Mutating an antibody Fv against a Bacillaceae glutaredoxin family protein

Target, the glutaredoxin family protein: MNIVVYSHSNCIYCNHQKQWMEENNIEFQEKDIKNDQESYMEFLKIKAPGTPFTIIKTKKTEHQIIGFNKEQLTKLLLQPNRMEQ

Starting Fv, each chain numbered sequentially: VH: DVQLQESGPSLVKPSQTLSLTCSVTGDIKNIGYWSWIRKFPGNRLEYMGFVENDGGTLYNPSLKSRISITRDTSKNQYYLDLNSVTTEDTATYYCANGDLDYWGQGTLVTVSA VL: DIVLTQSPATLSVTPGNSVSLSCRASQSIDILLHWYQQKSHESPRLLIKYIEALESGIPSRFSGSGSGTDFTLSINSVETEDFGMYFCQQDTNGGITFGGGTKLEIK

Structure prediction before any mutation:
């Protein structure tokens, strides 16, 4: 399972999501669009609708989560029988 | 699409609790948090706070001692409680999704003796 | 709190002319500046996210510009349906705040 979060370090919603992910020991790759030009160009190329924007990839599926949606993240990452390996 | 509608009393007495309900319909699967905003006479907007679908909250610090935002996701309803109101709490109250791109129609609440 | 100061408070314009509305932040808010329109008896409507990204369904006569602390909403060739209130909004770690608004009215 691969988890990527496009975030902005000054975005209030992004900081709430990252804090929650850290508190739940969820490892993820942060793509910081404020401080990393490559991440910003990727954000624009994929036409992300805003920050945070989370992409969760497994062998079988991809989930794209717009904004901080704790309910969806919990279902995908913290529930029993979560995402296929 | 998404529709939001505020409901509750239009008149509240000072020192009482203002309680409002936001009822939401439509394609809400990708919406994870819900906001309350108010507009005072004179057109000033104030962000009040949000509630996440799992119950987590963020409140405007100026309201933190008086505000409670809660939810019942089985009914798709989100609630605002504002304690100890004064006439300065007279405003039109809106609910919206967390990103503030879908807004309810607003409901005017007057606080007067 | 981050204060957003909008100017002018009121702008009178004849339809067909172009206008610019100013929003200034008390400190840098990076790209986290958004614009709303509110017509009489309606709810606020999101026009622009992240300084310059037009929302779906918003006419191309609307545009946004600026950076850091100084931001502008521009309307080319104002139409009669454009009259109403305009608010800027920011969502940085300093909290979520709105500007005081600019009323766009017919001259």
């Amino acid at each position: 399972m691969n988890i990527v979060v496009y975030s902005h370090s000054n975005c209030i919603y992004c900081n709430h999501q990252k804090q929650w992910m850290e508190e739940n020991n969820i490892e993820f790759q942060e793509k910081d669009i404020k401080n990393d030009q490559e991440s910003y160009m990727e954000f624009l190329k994929i036409k992300a609708p805003g920050t945070p924007f989370t992409i969760i990839k497994t062998k079988k599926t991809e989930h794209q989560i717009i904004g901080f949606n704790k309910e969806q993240l919990t279902k995908l990452l913290l529930q029993p029988n979560r995402m296929e390996q | 699409d998404v529709q939001l509608q505020e409901s509750g009393p239009s008149l509240v007495k000072p020192s009482q609790t203002l309680s409002l309900t936001c009822s939401v319909t439509g394609d809400i699967k990708n919406i994870g948090y819900w906001s309350w905003i108010r507009k005072f006479p004179g057109n000033r907007l104030e962000y009040m706070g949000f509630v996440e679908n799992d119950g987590g909250t963020l409140y405007n610090p100026s309201l933190k001692s008086r505000i409670s935002i809660t939810r019942d996701t089985s009914k798709n309803q989100y609630y605002l409680d504002l304690n100890s109101v004064t006439t300065e709490d007279t405003a039109t109250y809106y609910c919206a999704n967390g990103d503030l791109d879908y807004w309810g129609q607003g409901t005017l609440v007057t606080v007067s003796a | 709190d981050i204060v957003l100061t909008q100017s002018p408070a009121t702008l009178s314009v004849t339809p067909g002319n172009s206008v610019s509305l100013s929003c200034r932040a008390s400190q840098s808010i990076d790209i986290l500046l958004h614009w709303y329109q509110q017509k009489s008896h309606e709810s606020p409507r999101l026009l622009i996210k992240y300084i310059e990204a037009l929302e779906s369904g918003i006419p191309s006569r609307f545009s946004g510009s600026g950076s850091g602390t100084d931001f502008t909403l521009s309307i080319n060739s104002v139409e009669t349906e454009d009259f109403g209130m305009y608010f800027c909004q920011q969502d940085t770690n300093g909290g979520i705040t709105f500007g005081g608004g600019t009323k766009l009215e017919i001259k």

Every structure and outcome here is a computational prediction, with nothing measured in a laboratory.

Design 1. The mutations are heavy-chain G32V + light-chain E52L + light-chain G94N. G32 grazes target F68 and N69, while the other two make no stable contact. Computed against the starting Fv, the outcome is positive for binding, and this design becomes the parent. The pose shifts: V32 rests against target N69, L52 meets target helix residues Y40 and L44, and N94 remains free. Leucine probably suits that hydrophobic patch better than glutamate, though its contribution is not isolated.

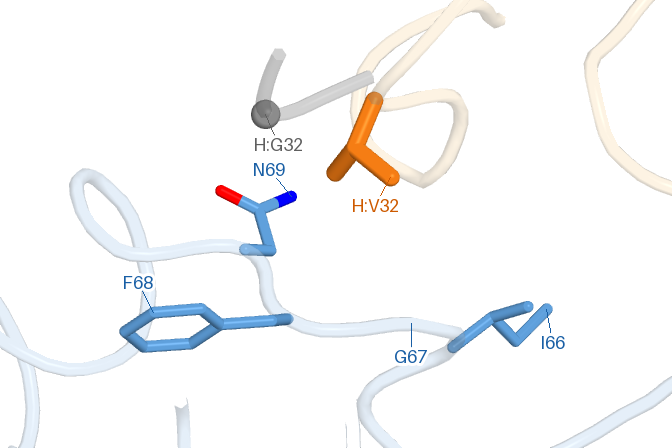
Heavy-chain G32V beside target I66, G67, F68 and N69, with the old residue gray, the new orange and the target blue. In every panel, a dashed line is a polar contact in that particular model; the discussion ignores those that don't recur across predictions.

Design 2. Light-chain I31Q + A53V changes an isoleucine lying against target I33 and Y40 and an alanine grazing target L44. The variant is predicted to engage the target less strongly than the parent does. No reliable pose emerges, and either mutation could be responsible.

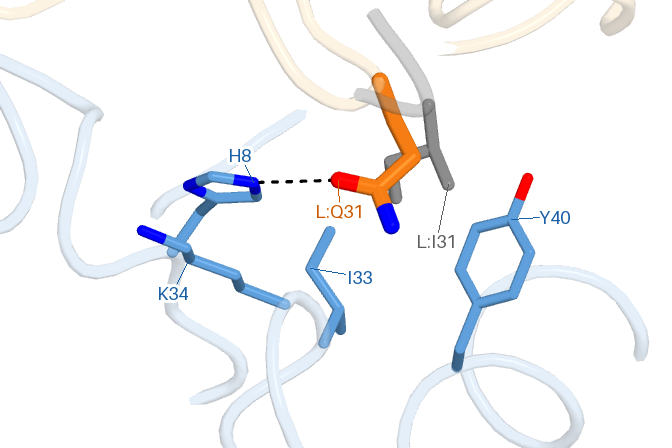
Light-chain I31Q beside target H8, I33, K34 and Y40.

Design 3. Heavy-chain N30Y replaces a CDR-H1 asparagine touching target I66. The predicted binding verdict is strongly unfavorable relative to the parent. The complex cannot be placed with confidence, perhaps because the aromatic ring is too bulky here.

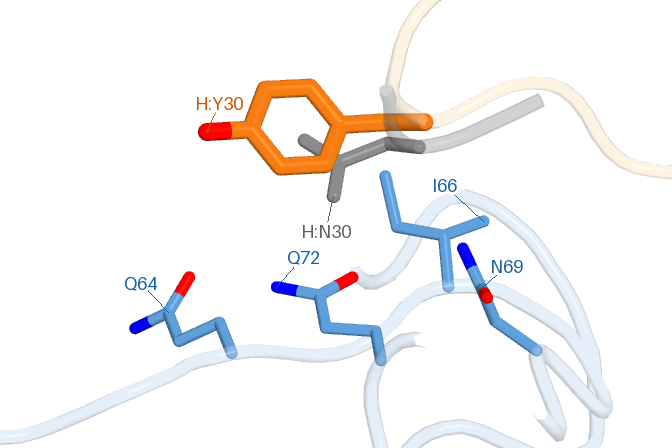
Heavy-chain N30Y beside target Q64, I66, N69 and Q72.

Design 4. The mutations are heavy-chain K29H + light-chain T92R. The K29 backbone hydrogen-bonds to target N69, and T92 sits against target N10. Together they greatly weaken predicted binding compared with the parent. Without a dependable pose, contacts cannot explain the loss.

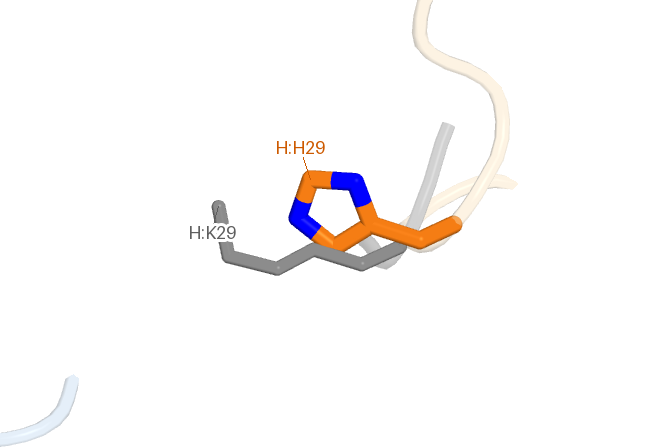
Heavy-chain K29H, with no target residue near enough to draw.

Design 5. Heavy-chain Y33F removes the hydroxyl from a CDR-H1 tyrosine lying against target Y13. Computationally, this Fv binds very unfavorably compared with the parent. Its pose is uncertain, but the ring alone seems insufficient, suggesting a polar role for the hydroxyl.

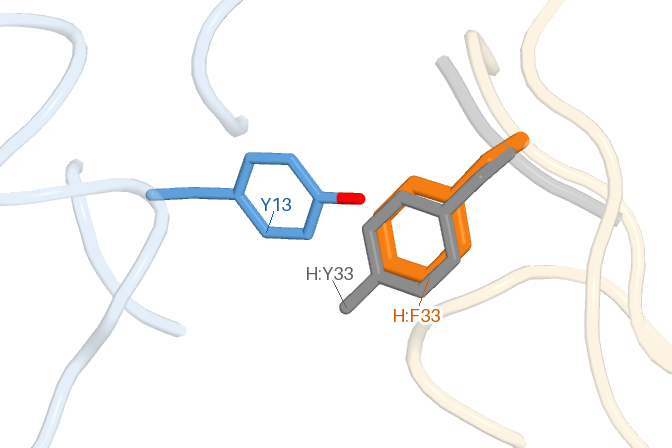
Heavy-chain Y33F, laid onto the parent's pose, beside target Y13.

Design 6. Light-chain A53V alone enlarges the CDR-L2 alanine that grazes target L44. Introduced into the parent, it severely compromises predicted affinity. No trustworthy pose results; a branched side chain may crowd the loop or strain its backbone. This mutation could by itself account for the loss in design 2.

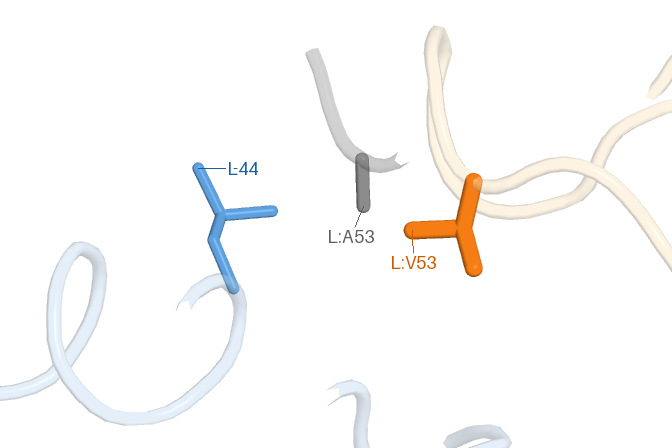
Light-chain A53V beside target L44.

Design 7. Light-chain S56E replaces a serine in marginal contact with target K47. Computed against the parent, the outcome is flat for binding, and the mutation is not kept. The glutamate finds no lasting partner, so the nearby positive charge apparently offers little.

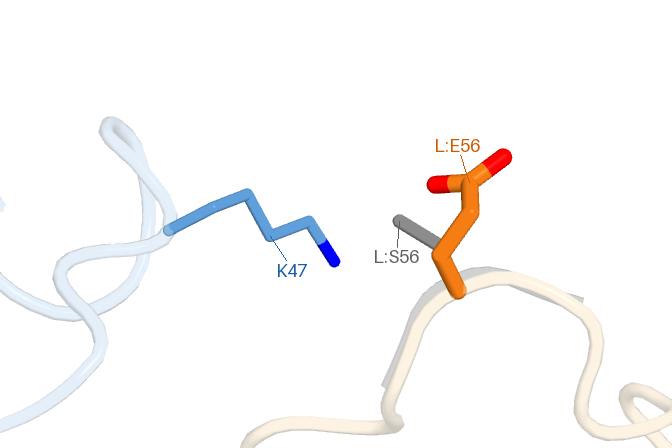
Light-chain S56E beside target K47.

Design 8. Heavy-chain D99N + light-chain T92V alters both CDR3 loops. D99 skims target P49, G50 and I66, while T92 touches target N10. The variant is predicted to engage the target far more strongly than the parent, and replaces it. Both positions keep their contacts; nearby, light-chain N93 forms a backbone-to-backbone hydrogen bond with target N10, and light-chain N94 reaches target Y13. Shedding a charge and a hydroxyl may make these sites easier to bury, but neither mutation can be credited alone.

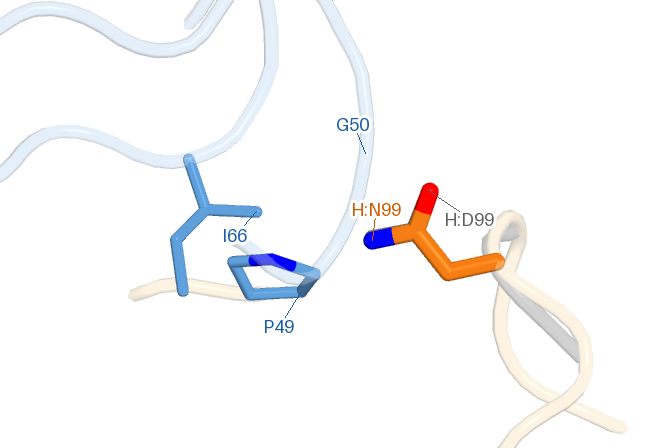
Heavy-chain D99N beside target P49, G50 and I66.

Design 9. Light-chain D30N neutralizes a CDR-L1 aspartate that hydrogen-bonds to target N10 and forms a salt bridge with target K34. The predicted binding verdict is neutral, so the parent stays. The asparagine still touches K34 but loses both polar interactions, which suggests that they add little net benefit.

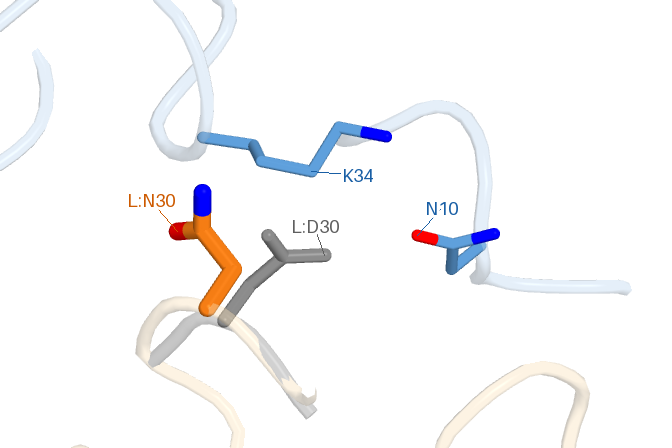
Light-chain D30N beside target N10 and K34.

Design 10. The mutations are heavy-chain E52D + light-chain D30S + light-chain L52P. E52 hydrogen-bonds to target Y13, D30 engages target N10 and K34, and L52 covers target Y40 and L44. The combination sharply weakens predicted binding relative to the parent. The pose is unresolved; aspartate may fall short of Y13, or proline may distort CDR-L2.

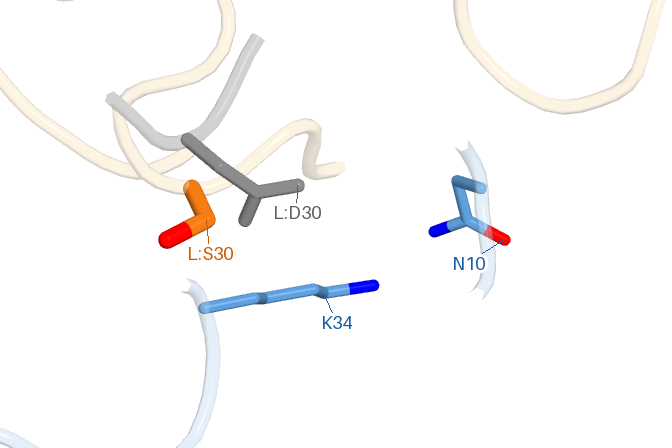
Light-chain D30S beside target N10 and K34.

Design 11. Light-chain L52F replaces the leucine against target Y40 and L44. Computationally, this Fv binds much less favorably than the parent. Phenylalanine touches the same two residues, so the contacts leave the loss unexplained. Its larger, flat ring may fit the helix surface poorly.

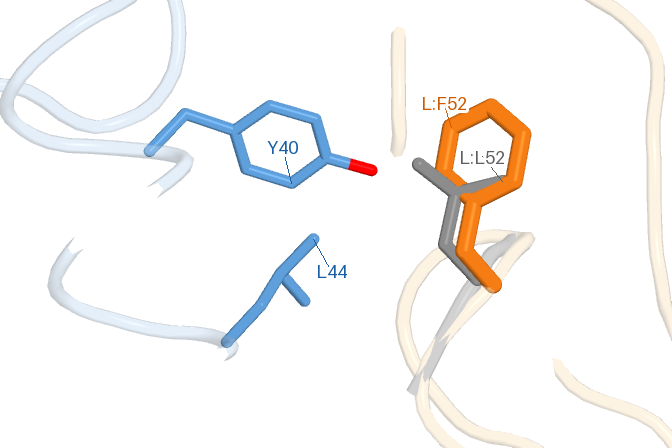
Light-chain L52F beside target Y40 and L44.

Design 12. Light-chain A53G removes the methyl group from the alanine bordering target L44. Introduced into the parent, it improves predicted affinity and is carried forward. Glycine still only brushes L44, but light-chain K49 gains a hydrogen bond to the target A48 backbone, and heavy-chain N99 settles against target P49. Given the valine result, minimal bulk or greater backbone freedom probably helps the loop seat.

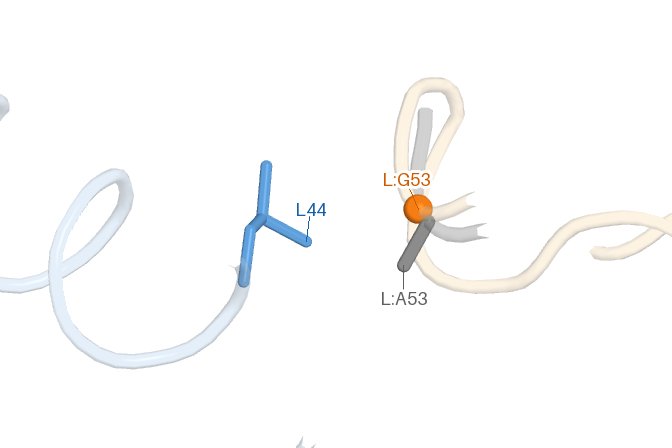
Light-chain A53G beside target L44.

Design 13. The mutations are heavy-chain V32F + heavy-chain Y33F + light-chain N94M. V32 contacts target N69, while Y33 and N94 both touch target Y13. Computed against the parent, the outcome is strongly negative for binding. F32 additionally reaches target I66 and M94 moves to target I12, but F33 disengages and heavy-chain K29 loses its bond to N69. Y33F, already damaging alone, is a plausible cause.

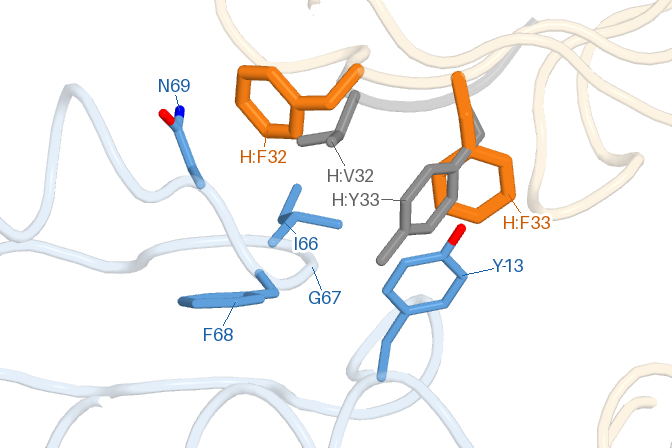
Heavy-chain V32F + Y33F beside target Y13, I66, G67, F68 and N69.

Design 14. Heavy-chain Y33W + E52R + D101E changes two residues contacting target Y13 and an aspartate skimming target P49. The variant is predicted to engage the target about as strongly as the parent, which is retained. W33 has no stable contact and E101 stays peripheral, while R52 lies against Y13 and hydrogen-bonds to the target F68 backbone. That bond may offset the missing tyrosine.

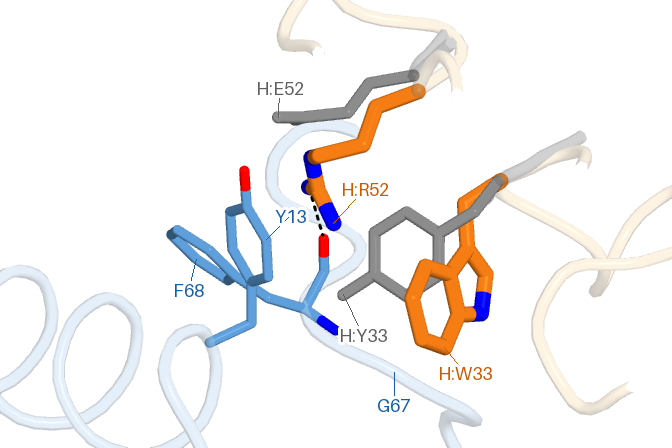
Heavy-chain Y33W + E52R beside target Y13, G67 and F68.

Design 15. Heavy-chain F50L replaces a CDR-H2 phenylalanine resting on target Y13. The predicted binding verdict is favorable, making this the new parent. Leucine keeps that contact, heavy-chain Y33 reaches target G67, and light-chain N94 hydrogen-bonds to the target I12 backbone. The smaller side chain probably lets neighboring loops approach more closely.

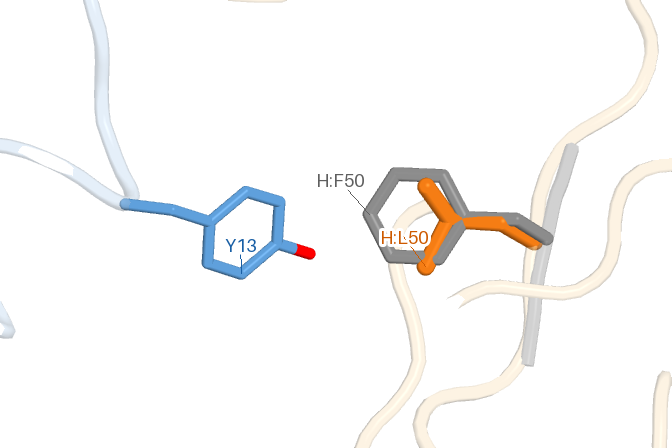
Heavy-chain F50L beside target Y13.

Design 16. The mutations are heavy-chain N30L + light-chain D30S + light-chain I31L. In this parent, N30 only grazes target Q64, I66, N69 and Q72, D30 touches target K34, and I31 meets target I33 and Y40. The combination leaves predicted binding essentially unchanged and is not kept. Both light-chain replacements preserve their contacts and L30 skims I66, suggesting some tolerance at these sites.

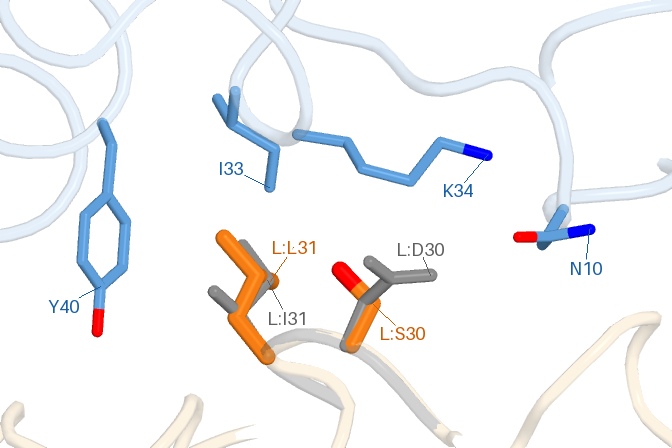
Light-chain D30S + I31L beside target N10, I33, K34 and Y40.

The best overall is design 15, with a confidently modelled interface and far better predicted binding than the starting Fv. It carries heavy-chain G32V + F50L + D99N and light-chain E52L + A53G + T92V + G94N.

Its sequence: VH: DVQLQESGPSLVKPSQTLSLTCSVTGDIKNIVYWSWIRKFPGNRLEYMGLVENDGGTLYNPSLKSRISITRDTSKNQYYLDLNSVTTEDTATYYCANGNLDYWGQGTLVTVSA VL: DIVLTQSPATLSVTPGNSVSLSCRASQSIDILLHWYQQKSHESPRLLIKYILGLESGIPSRFSGSGSGTDFTLSINSVETEDFGMYFCQQDVNNGITFGGGTKLEIK

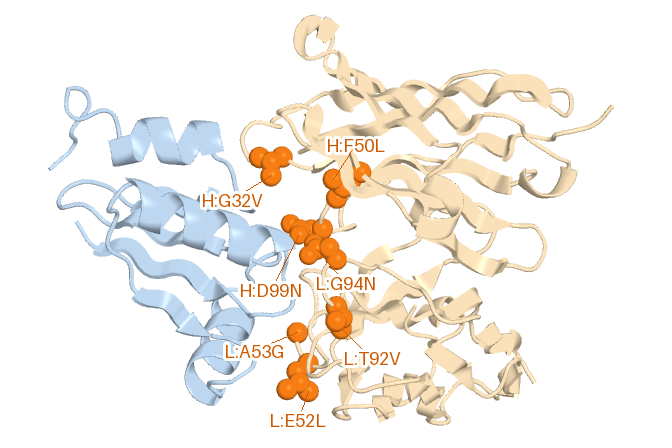
The final complex, with the target pale blue, the Fv pale orange and mutated side chains as orange spheres.

The predictions favor surrounding target Y13 with leucine at heavy-chain 50, tyrosine at heavy-chain 33 and a long polar side chain at heavy-chain 52. Light-chain V92, N93 and N94 cover target N10, I12 and Y13 through packing and hydrogen bonds to the backbone, while heavy-chain K29, V32 and Y33 hold the target loop from G67 to N69. The target's Y40 and L44 patch appears to prefer leucine at light-chain 52 followed by glycine, and neutral heavy-chain N99 lies against target P49. Of the retained mutations, only F50L and A53G have individual support.

The predictions disfavor phenylalanine at heavy-chain 33 or light-chain 52, tyrosine at heavy-chain 30 and valine at light-chain 53. Acidic partners for target K34 and K47 seem to matter less than a close fit from modestly sized side chains.